# Nanobody changes against a bacterial ubiquinone-binding protein

The target is a ubiquinone-binding protein from Pseudomonadota, or possibly one domain of it. The binder is a 126-residue nanobody, and numbering runs sequentially along each chain.

Target sequence: MPVIRRSALLALPVHRVFAVVSDVRRYPEFLPWCRDATVLEEDADQLVAELSLDARGIHQRFTTRNVMLPNERIELHLVSGPFRTFEGAWHFKRLGDDEGCRVELDLHFELAGARALIGRAFFRVLTEAADQMVDAFCRRAVELHGR

Starting nanobody: DVQLVESGGGLVQAGGSLRVSCAASGRTRRIAEMGWFRQAPGKEREFVAAILFLERGTYYADSVKGRFTISRDSAKNTVYLQMNSLKPEDTAVYYCAAGGIGYVEGPYSPKTFQYWGQGTQVTVSS

The two are predicted to dock like this:
Amino acid sequence: MPVIRRSALLALPVHRVFAVVSDVRRYPEFLPWCRDATVLEEDADQLVAELSLDARGIHQRFTTRNVMLPNERIELHLVSGPFRTFEGAWHFKRLGDDEGCRVELDLHFELAGARALIGRAFFRVLTEAADQMVDAFCRRAVELHGR
Amino acid sequence: DVQLVESGGGLVQAGGSLRVSCAASGRTRRIAEMGWFRQAPGKEREFVAAILFLERGTYYADSVKGRFTISRDSAKNTVYLQMNSLKPEDTAVYYCAAGGIGYVEGPYSPKTFQYWGQGTQVTVSS
């Protein structure tokens, strides 16, 4: 069962990078695998969002609870979806005098075993999407704030 | 924006050494990574080496590991590529590249870098 760990460094203040990653409603604008993102519940430190994944003929939805520690961490907890387990976190570290940011995604998931045929195709799509997520968010952050 | 100027290319005999440098100017505070690519006649531009600006990290193509060393002088916004034990196969135009995202262990392709120099010719005679 794979553990996805990807990191990158940006010459941007941590709060700008955190804002891009925390803004789930904008995910369809720049994540090619994300068809739609709907925020179901939201308060100061948490949100619950349903993501519609649409890639390579795979159409799946899953819902996470995102727990925010501002400018430090976003925890990803499964609410519903075709997973036995789904846990992850974004980590953000201020570099220097807030001139840079290290961003890292740790993601661990296990698909429901009784449905392995559907899960294998979805597993491949999700693994590929996860491998590209740090790059996609970093490119978005540079696009929006890298002037 | 960001301007990159390479220097130090030239002709050297096989087994010899050469150092090329790249000076960055303009909006250099936006640089998270710099690197070197090379292009031999009739071939695609290929990755040689990269160095992170915001944390320690250097990365090399397998074909140059142990022979080439990338380093930087942050006070001068300059990156160096020390090339030792040069082979005729190292003959190419060497391009300096810079980007706003520092990738930890890749991927390293021309598409990951936004700013490019004009290139400097390195020729290794047999």

The target's site comprises a strand from R5 to L10, the loop residues A11 and L12, and nearby strand residues including L95 and R102. A helix carrying D135, C138, R139 and V142 lies alongside and leads into G146 and R147. All structures here are predicted, and every verdict on binding is computed from them rather than measured.

Each round modifies the current lead, initially the starting nanobody, and is compared with it.

## Round 1: R30L and I31L

R30L and I31L, both in CDR1, are predicted to boost binding. The binder's R30 lay against target G146 and R147, hydrogen-bonding to the latter's backbone, whereas leucine keeps only the G146 contact. Position 31 still grazes target A11, and binder E55 gains contact with target L95. Removing a positive charge beside the target's arginine may help, though neither change is tested alone. Both are carried forward.

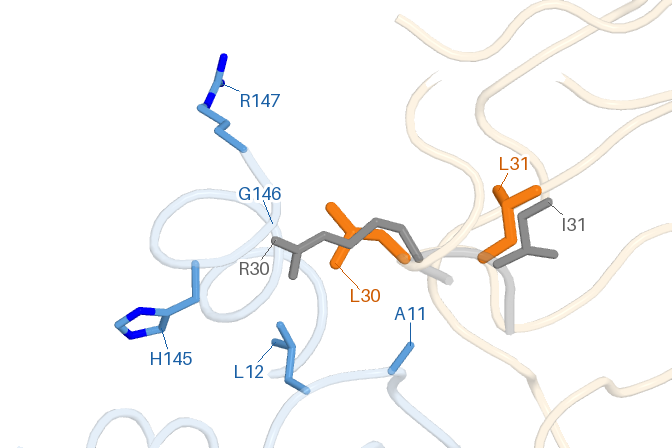
R30L and I31L near target A11, G146 and R147, with old side chains gray, new ones orange and target residues blue. The close-ups each come from a single predicted structure, whose polar contacts are dashed; the text follows the consensus of the predictions, so the two can differ.

## Round 2: R29F, L30W, Y103E and V104H

With R29F, L30W, Y103E and V104H, the nanobody ranks far worse, and the model cannot place it reliably. In the lead, CDR3's Y103 hydrogen-bonds to target D135, and its V104 rests on target S7 and L9. Glutamate facing D135 could be repelled, while the new CDR1 aromatics may be too bulky.

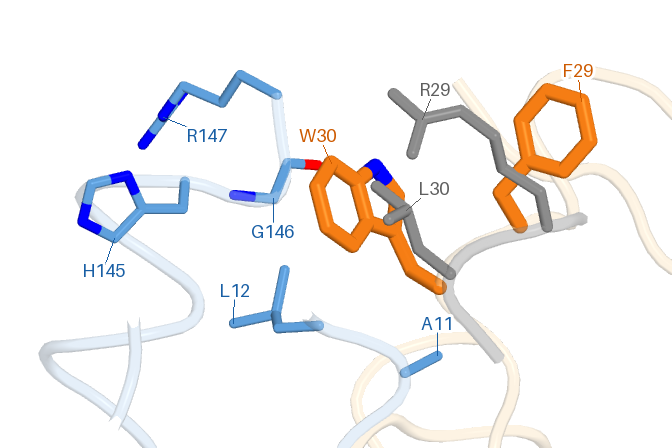
L30W and R29F, overlaid on the earlier pose, near target A11, G146 and R147.

## Round 3: R27H and E55Y

R27H with E55Y is far less likely to bind, by the model. Binder position 27 loses contact with target R147. In CDR2, tyrosine still meets target L9 but gives up the glutamate's contact with L95 and its salt bridge to R102. The binder's neighboring L54 also leaves target L9, L10 and A11, suggesting that the loop is unseated.

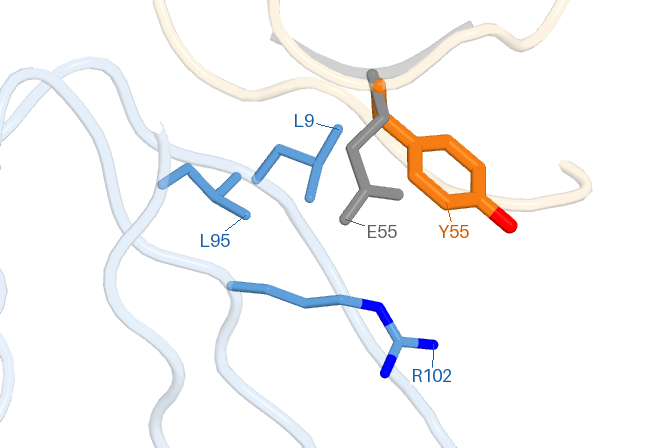
E55Y beside target L9, L95 and R102.

## Round 4: L52N and G100V

L52N and G100V leave the ranking essentially unchanged. Asparagine in CDR2 meets target L9, as leucine did. The new CDR3 valine reaches target V142, but binder I101 loses that contact, so the exchange may gain little. The lead stays as it is.

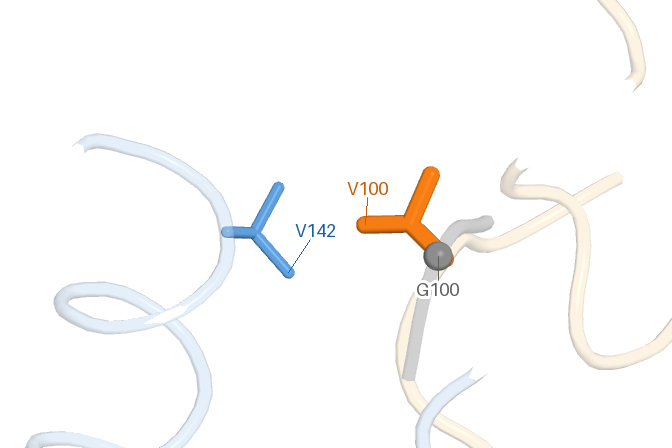
G100V beside target V142.

## Round 5: R27D and E55Y

Combining R27D with E55Y is predicted to diminish binding sharply, and no dependable arrangement emerges. Aspartate might have suited target R147, but tyrosine again removes the acid that pairs with target R102. The shared E55Y is a suspect in both rounds, although binder R27 also changes each time.

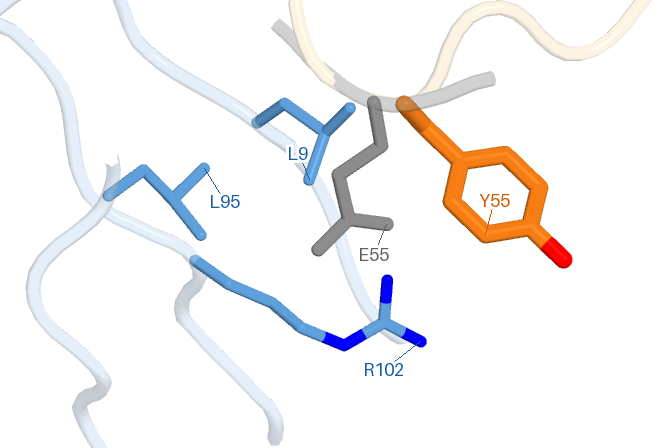
E55Y, overlaid on the earlier pose, near target L9, L95 and R102.

## Round 6: A32W, L52G, E55I and G100P

The set A32W, L52G, E55I and G100P ranks worse. Tryptophan in CDR1 spreads over target L9, L10, A11 and L95, and proline meets target V142. However, binder positions 52 and 55 disengage, the salt bridge disappears, and binder L54 shifts from the L9 to A11 stretch toward target E99. The large ring appears to displace CDR2, which is itself altered.

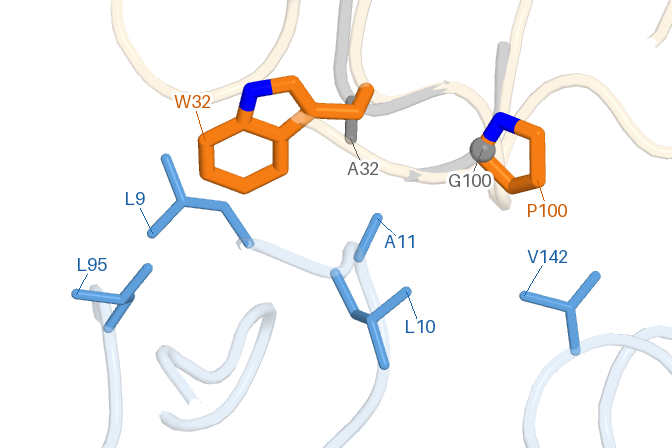
A32W and G100P with target L9, L10, A11, L95 and V142.

## Round 7: Y103P and K111E

Y103P and K111E make binding much less likely, by the model, which finds no convincing placement. Proline cannot reproduce the tyrosine's hydrogen bond to target D135 and may distort CDR3. Binder K111 had a backbone hydrogen bond to target R139, but the effect of reversing its charge cannot be separated out.

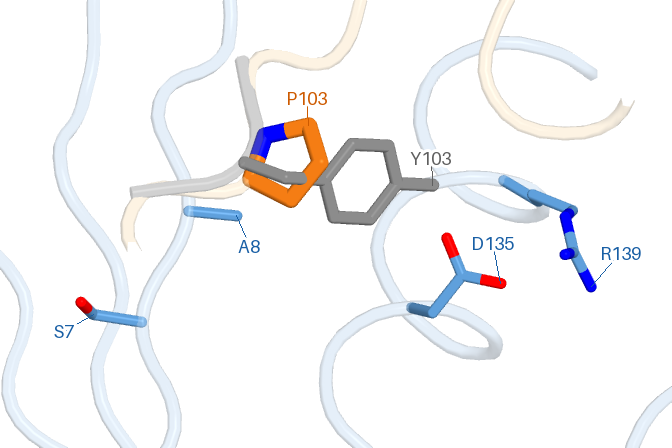
Y103P near target S7, A8, D135 and R139.

## Round 8: L54R and Y103F

The pair L54R and Y103F ranks far worse, leaving the complex's geometry uncertain. Arginine puts a charge where leucine covered the nonpolar target residues L9, L10, A11 and L95. Phenylalanine keeps the ring but lacks the hydroxyl for bonding to target D135. Either loss could matter.

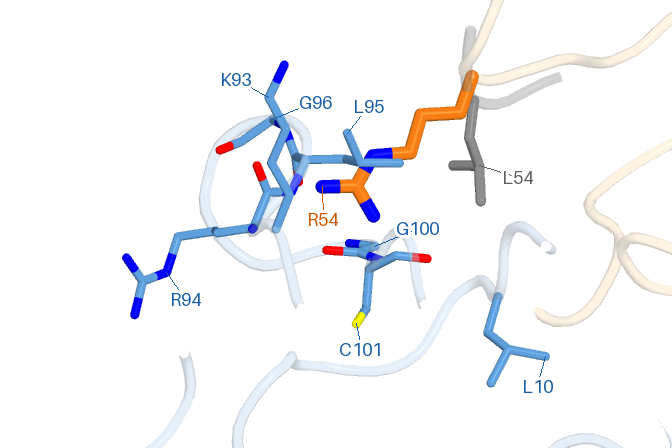
L54R, overlaid on the earlier pose, near target L10, L95 and G100.

## Round 9: L52Y and G106A

Predicted binding diminishes greatly with L52Y and G106A, and the nanobody has no trustworthy position. Tyrosine may crowd target L9, where leucine fitted. Binder G106 only brushed target R6, but it may permit a CDR3 bend that alanine resists.

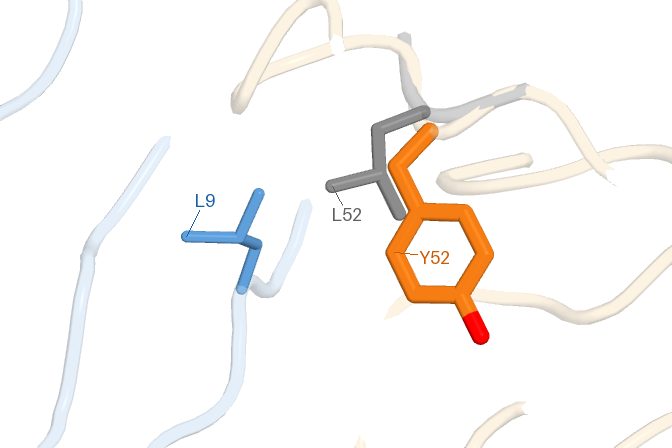
L52Y, overlaid on the earlier pose, beside target L9.

## Round 10: G100L and K111V

G100L and K111V, both in CDR3, rank better. Where glycine only skimmed the surface, leucine takes over target V142 from binder I101. Binder L30 also gains target A11, while position 111 loses its bond to target R139. Leucine may cover V142 more fully than valine or proline did, or removing lysine near an arginine may help. This variant becomes the current lead.

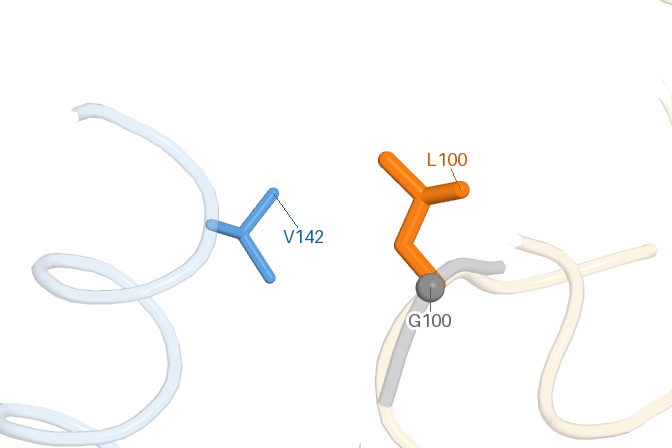
G100L beside target V142.

## Round 11: R27Q, A32V, L54I and V104H

Together, R27Q, A32V, L54I and V104H are less likely to bind, by the model. Glutamine remains peripheral. Valine 32 meets target L9, L10 and A11, while isoleucine 54 leaves L9 and L10 for target L95 and G100, keeping A11. Histidine loses the backbone hydrogen bond that binder V104 made with target S7. Weaker pairing with that strand may outweigh binder E105's new contacts there.

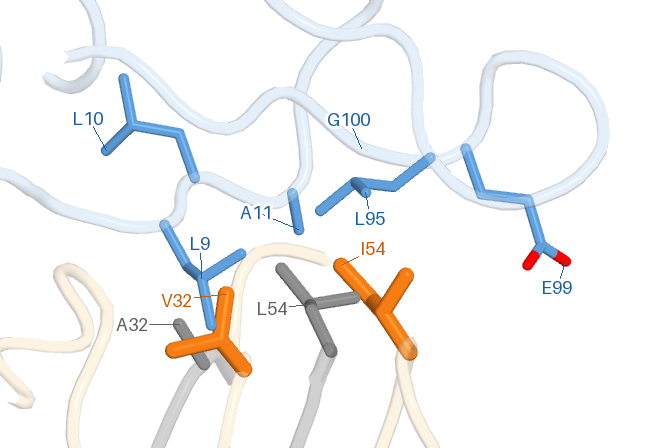
L54I and A32V with target L9, L10, A11, L95 and G100.

## Round 12: L52N and T112R

L52N with T112R is predicted to diminish binding. Asparagine now only grazes target L9, and neither residue at binder position 112 holds a stable contact. Elsewhere, binder Y103 no longer lies against target D135, and binder V104 loses its backbone bond to target S7. The contacts do not explain how these changes loosen CDR3.

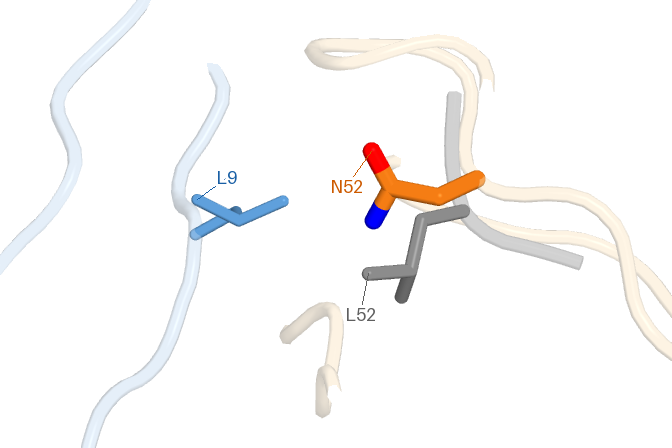
L52N beside target L9.

## Round 13: R27K, L30A, G102E and Y103E

The variant carrying R27K, L30A, G102E and Y103E ranks far worse and cannot be positioned with confidence. Lysine alters a marginal contact, and alanine shortens the side chain that met target A11 and G146. Binder G102 paired with the backbone of target L9, so the glutamates would put charge beside both that leucine and the acidic target D135, plausibly a poor match.

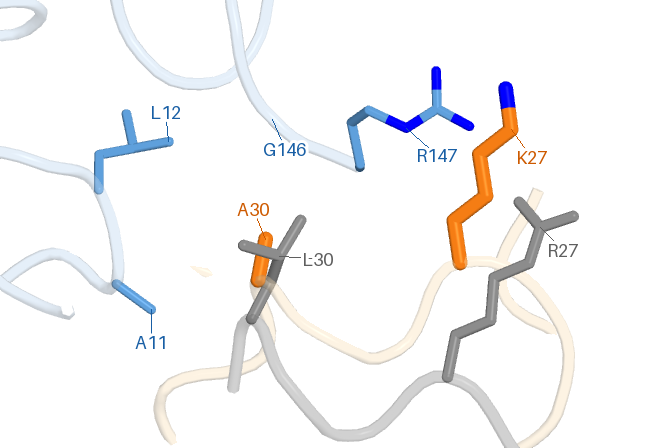
L30A and R27K near target A11, L12, G146 and R147.

## Round 14: L52S, G102V, V104E and T112R

By the model, L52S, G102V, V104E and T112R make binding more likely. Valine 102 preserves the backbone bond to target L9 and adds nonpolar contact with it, as serine 52 largely withdraws. Glutamate 104 retains the backbone bond to target S7, adds a further hydrogen bond there, and takes over the salt bridge to target R102 from binder E55. Arginine 112 stays clear of the target.

Binder L30 also reaches target L12, and binder R27 bonds to the backbone of target G146. A closer CDR3 fit along the strand is a plausible explanation, though no change is isolated. All four enter the current lead.

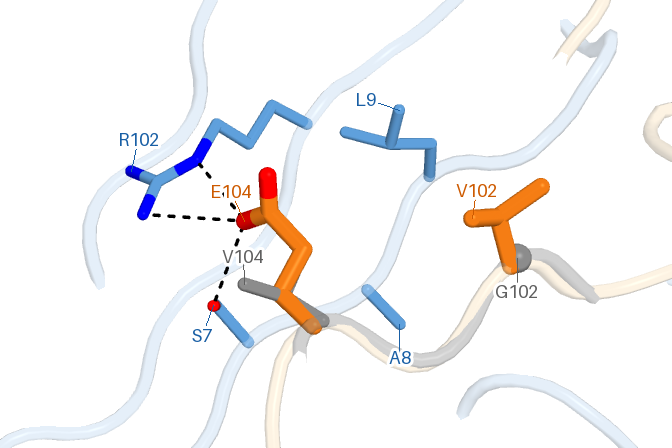
V104E and G102V with target S7, A8, L9 and R102.

## Round 15: R29L and Y103T

R29L and Y103T are predicted to diminish binding greatly. Binder position 29 is marginal before and after. Threonine, despite its hydroxyl, only skims target S7, A8 and D135, and seems too short to replace the tyrosine's hydrogen bond to D135.

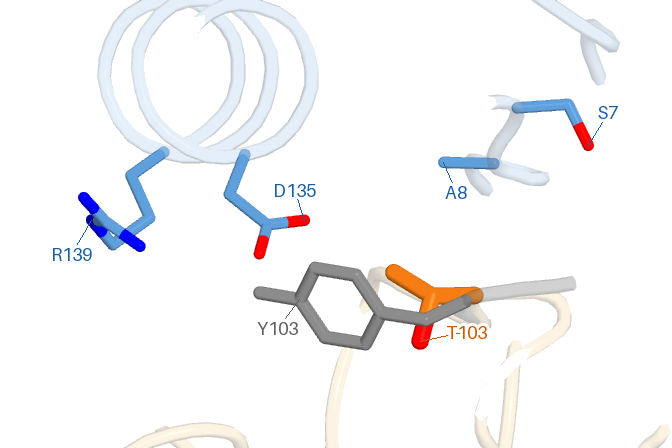
Y103T near target S7, A8, D135 and R139.

## Round 16: A32V, I101T, V102A and Y103F

With A32V, I101T, V102A and Y103F, the design ranks worse. Threonine keeps target L10 and C138 but loses R139, and alanine retains only the backbone bond to target L9. Phenylalanine touches target A8 and D135 without the hydrogen bond. Valine 32 meets target L10 and A11 as binder L54 loses A11. Several small losses probably add up.

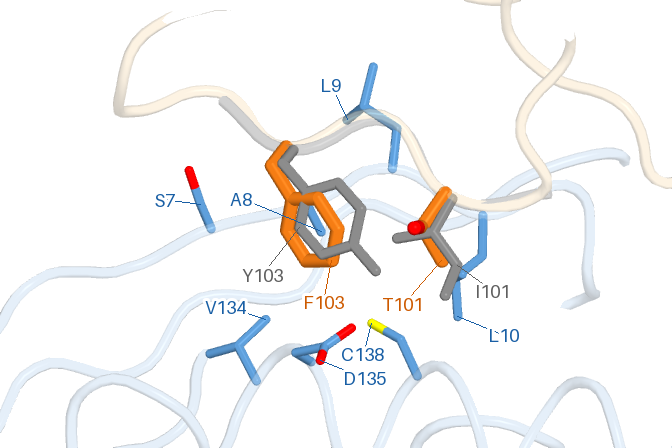
I101T and Y103F with target A8, L10, D135 and C138.

## Round 17: E105Q and R112Y

E105Q and R112Y lower the modelled likelihood of binding. Glutamine keeps the hydrogen bonds to target S7 but lies less closely against it, and tyrosine only brushes target R139. Losing a negative charge beside target R6 may contribute, although no salt bridge is modelled there.

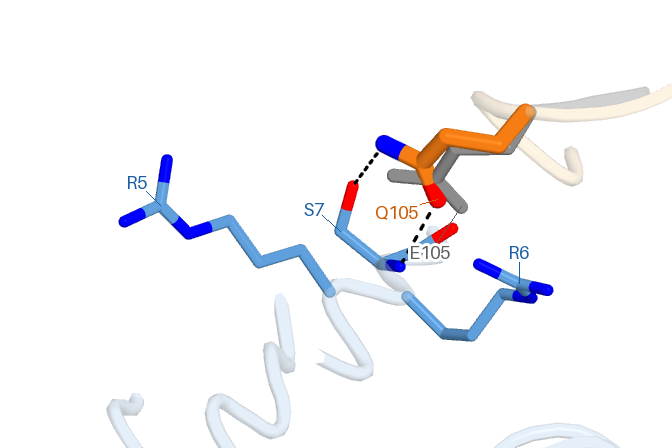
E105Q beside target R5, R6 and S7.

## The resulting design

The best design is that of round 14, which carries R30L, I31L, L52S, G100L, G102V, V104E, K111V and T112R. It ranks far better than the start, with a confidently predicted interface.

Final nanobody: DVQLVESGGGLVQAGGSLRVSCAASGRTRLLAEMGWFRQAPGKEREFVAAISFLERGTYYADSVKGRFTISRDSAKNTVYLQMNSLKPEDTAVYYCAAGLIVYEEGPYSPVRFQYWGQGTQVTVSS

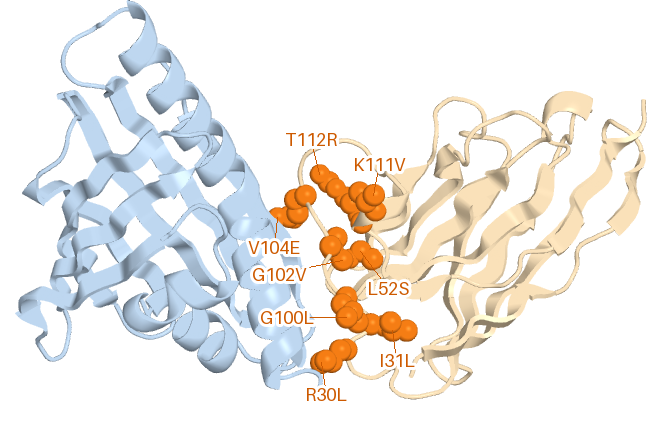
The final complex, with the target pale blue, the binder pale orange and side chains that differ from the start as orange spheres.

## What the target wants from a binder

The predictions favor a CDR3 that runs along the target's strand, with binder positions 102 and 104 making backbone bonds to L9 and S7. Valine suits 102, while glutamates at 104 and 105 face target R102 and R6. Against the helix, the favored binder residues are L100 on V142, I101 between L10, C138 and R139, and Y103 bonded to D135. Around this core, binder L54 covers target L9 to A11 and L95, while binder L30 and R27 meet the region around target G146.

The predictions argue against replacing binder Y103, R27, L54 or E55, enlarging A32, or putting an aromatic at 52. Every such variant ranks worse, although each also carries other changes. They favor added contacts that leave the strand pairing and the existing nonpolar cover in place.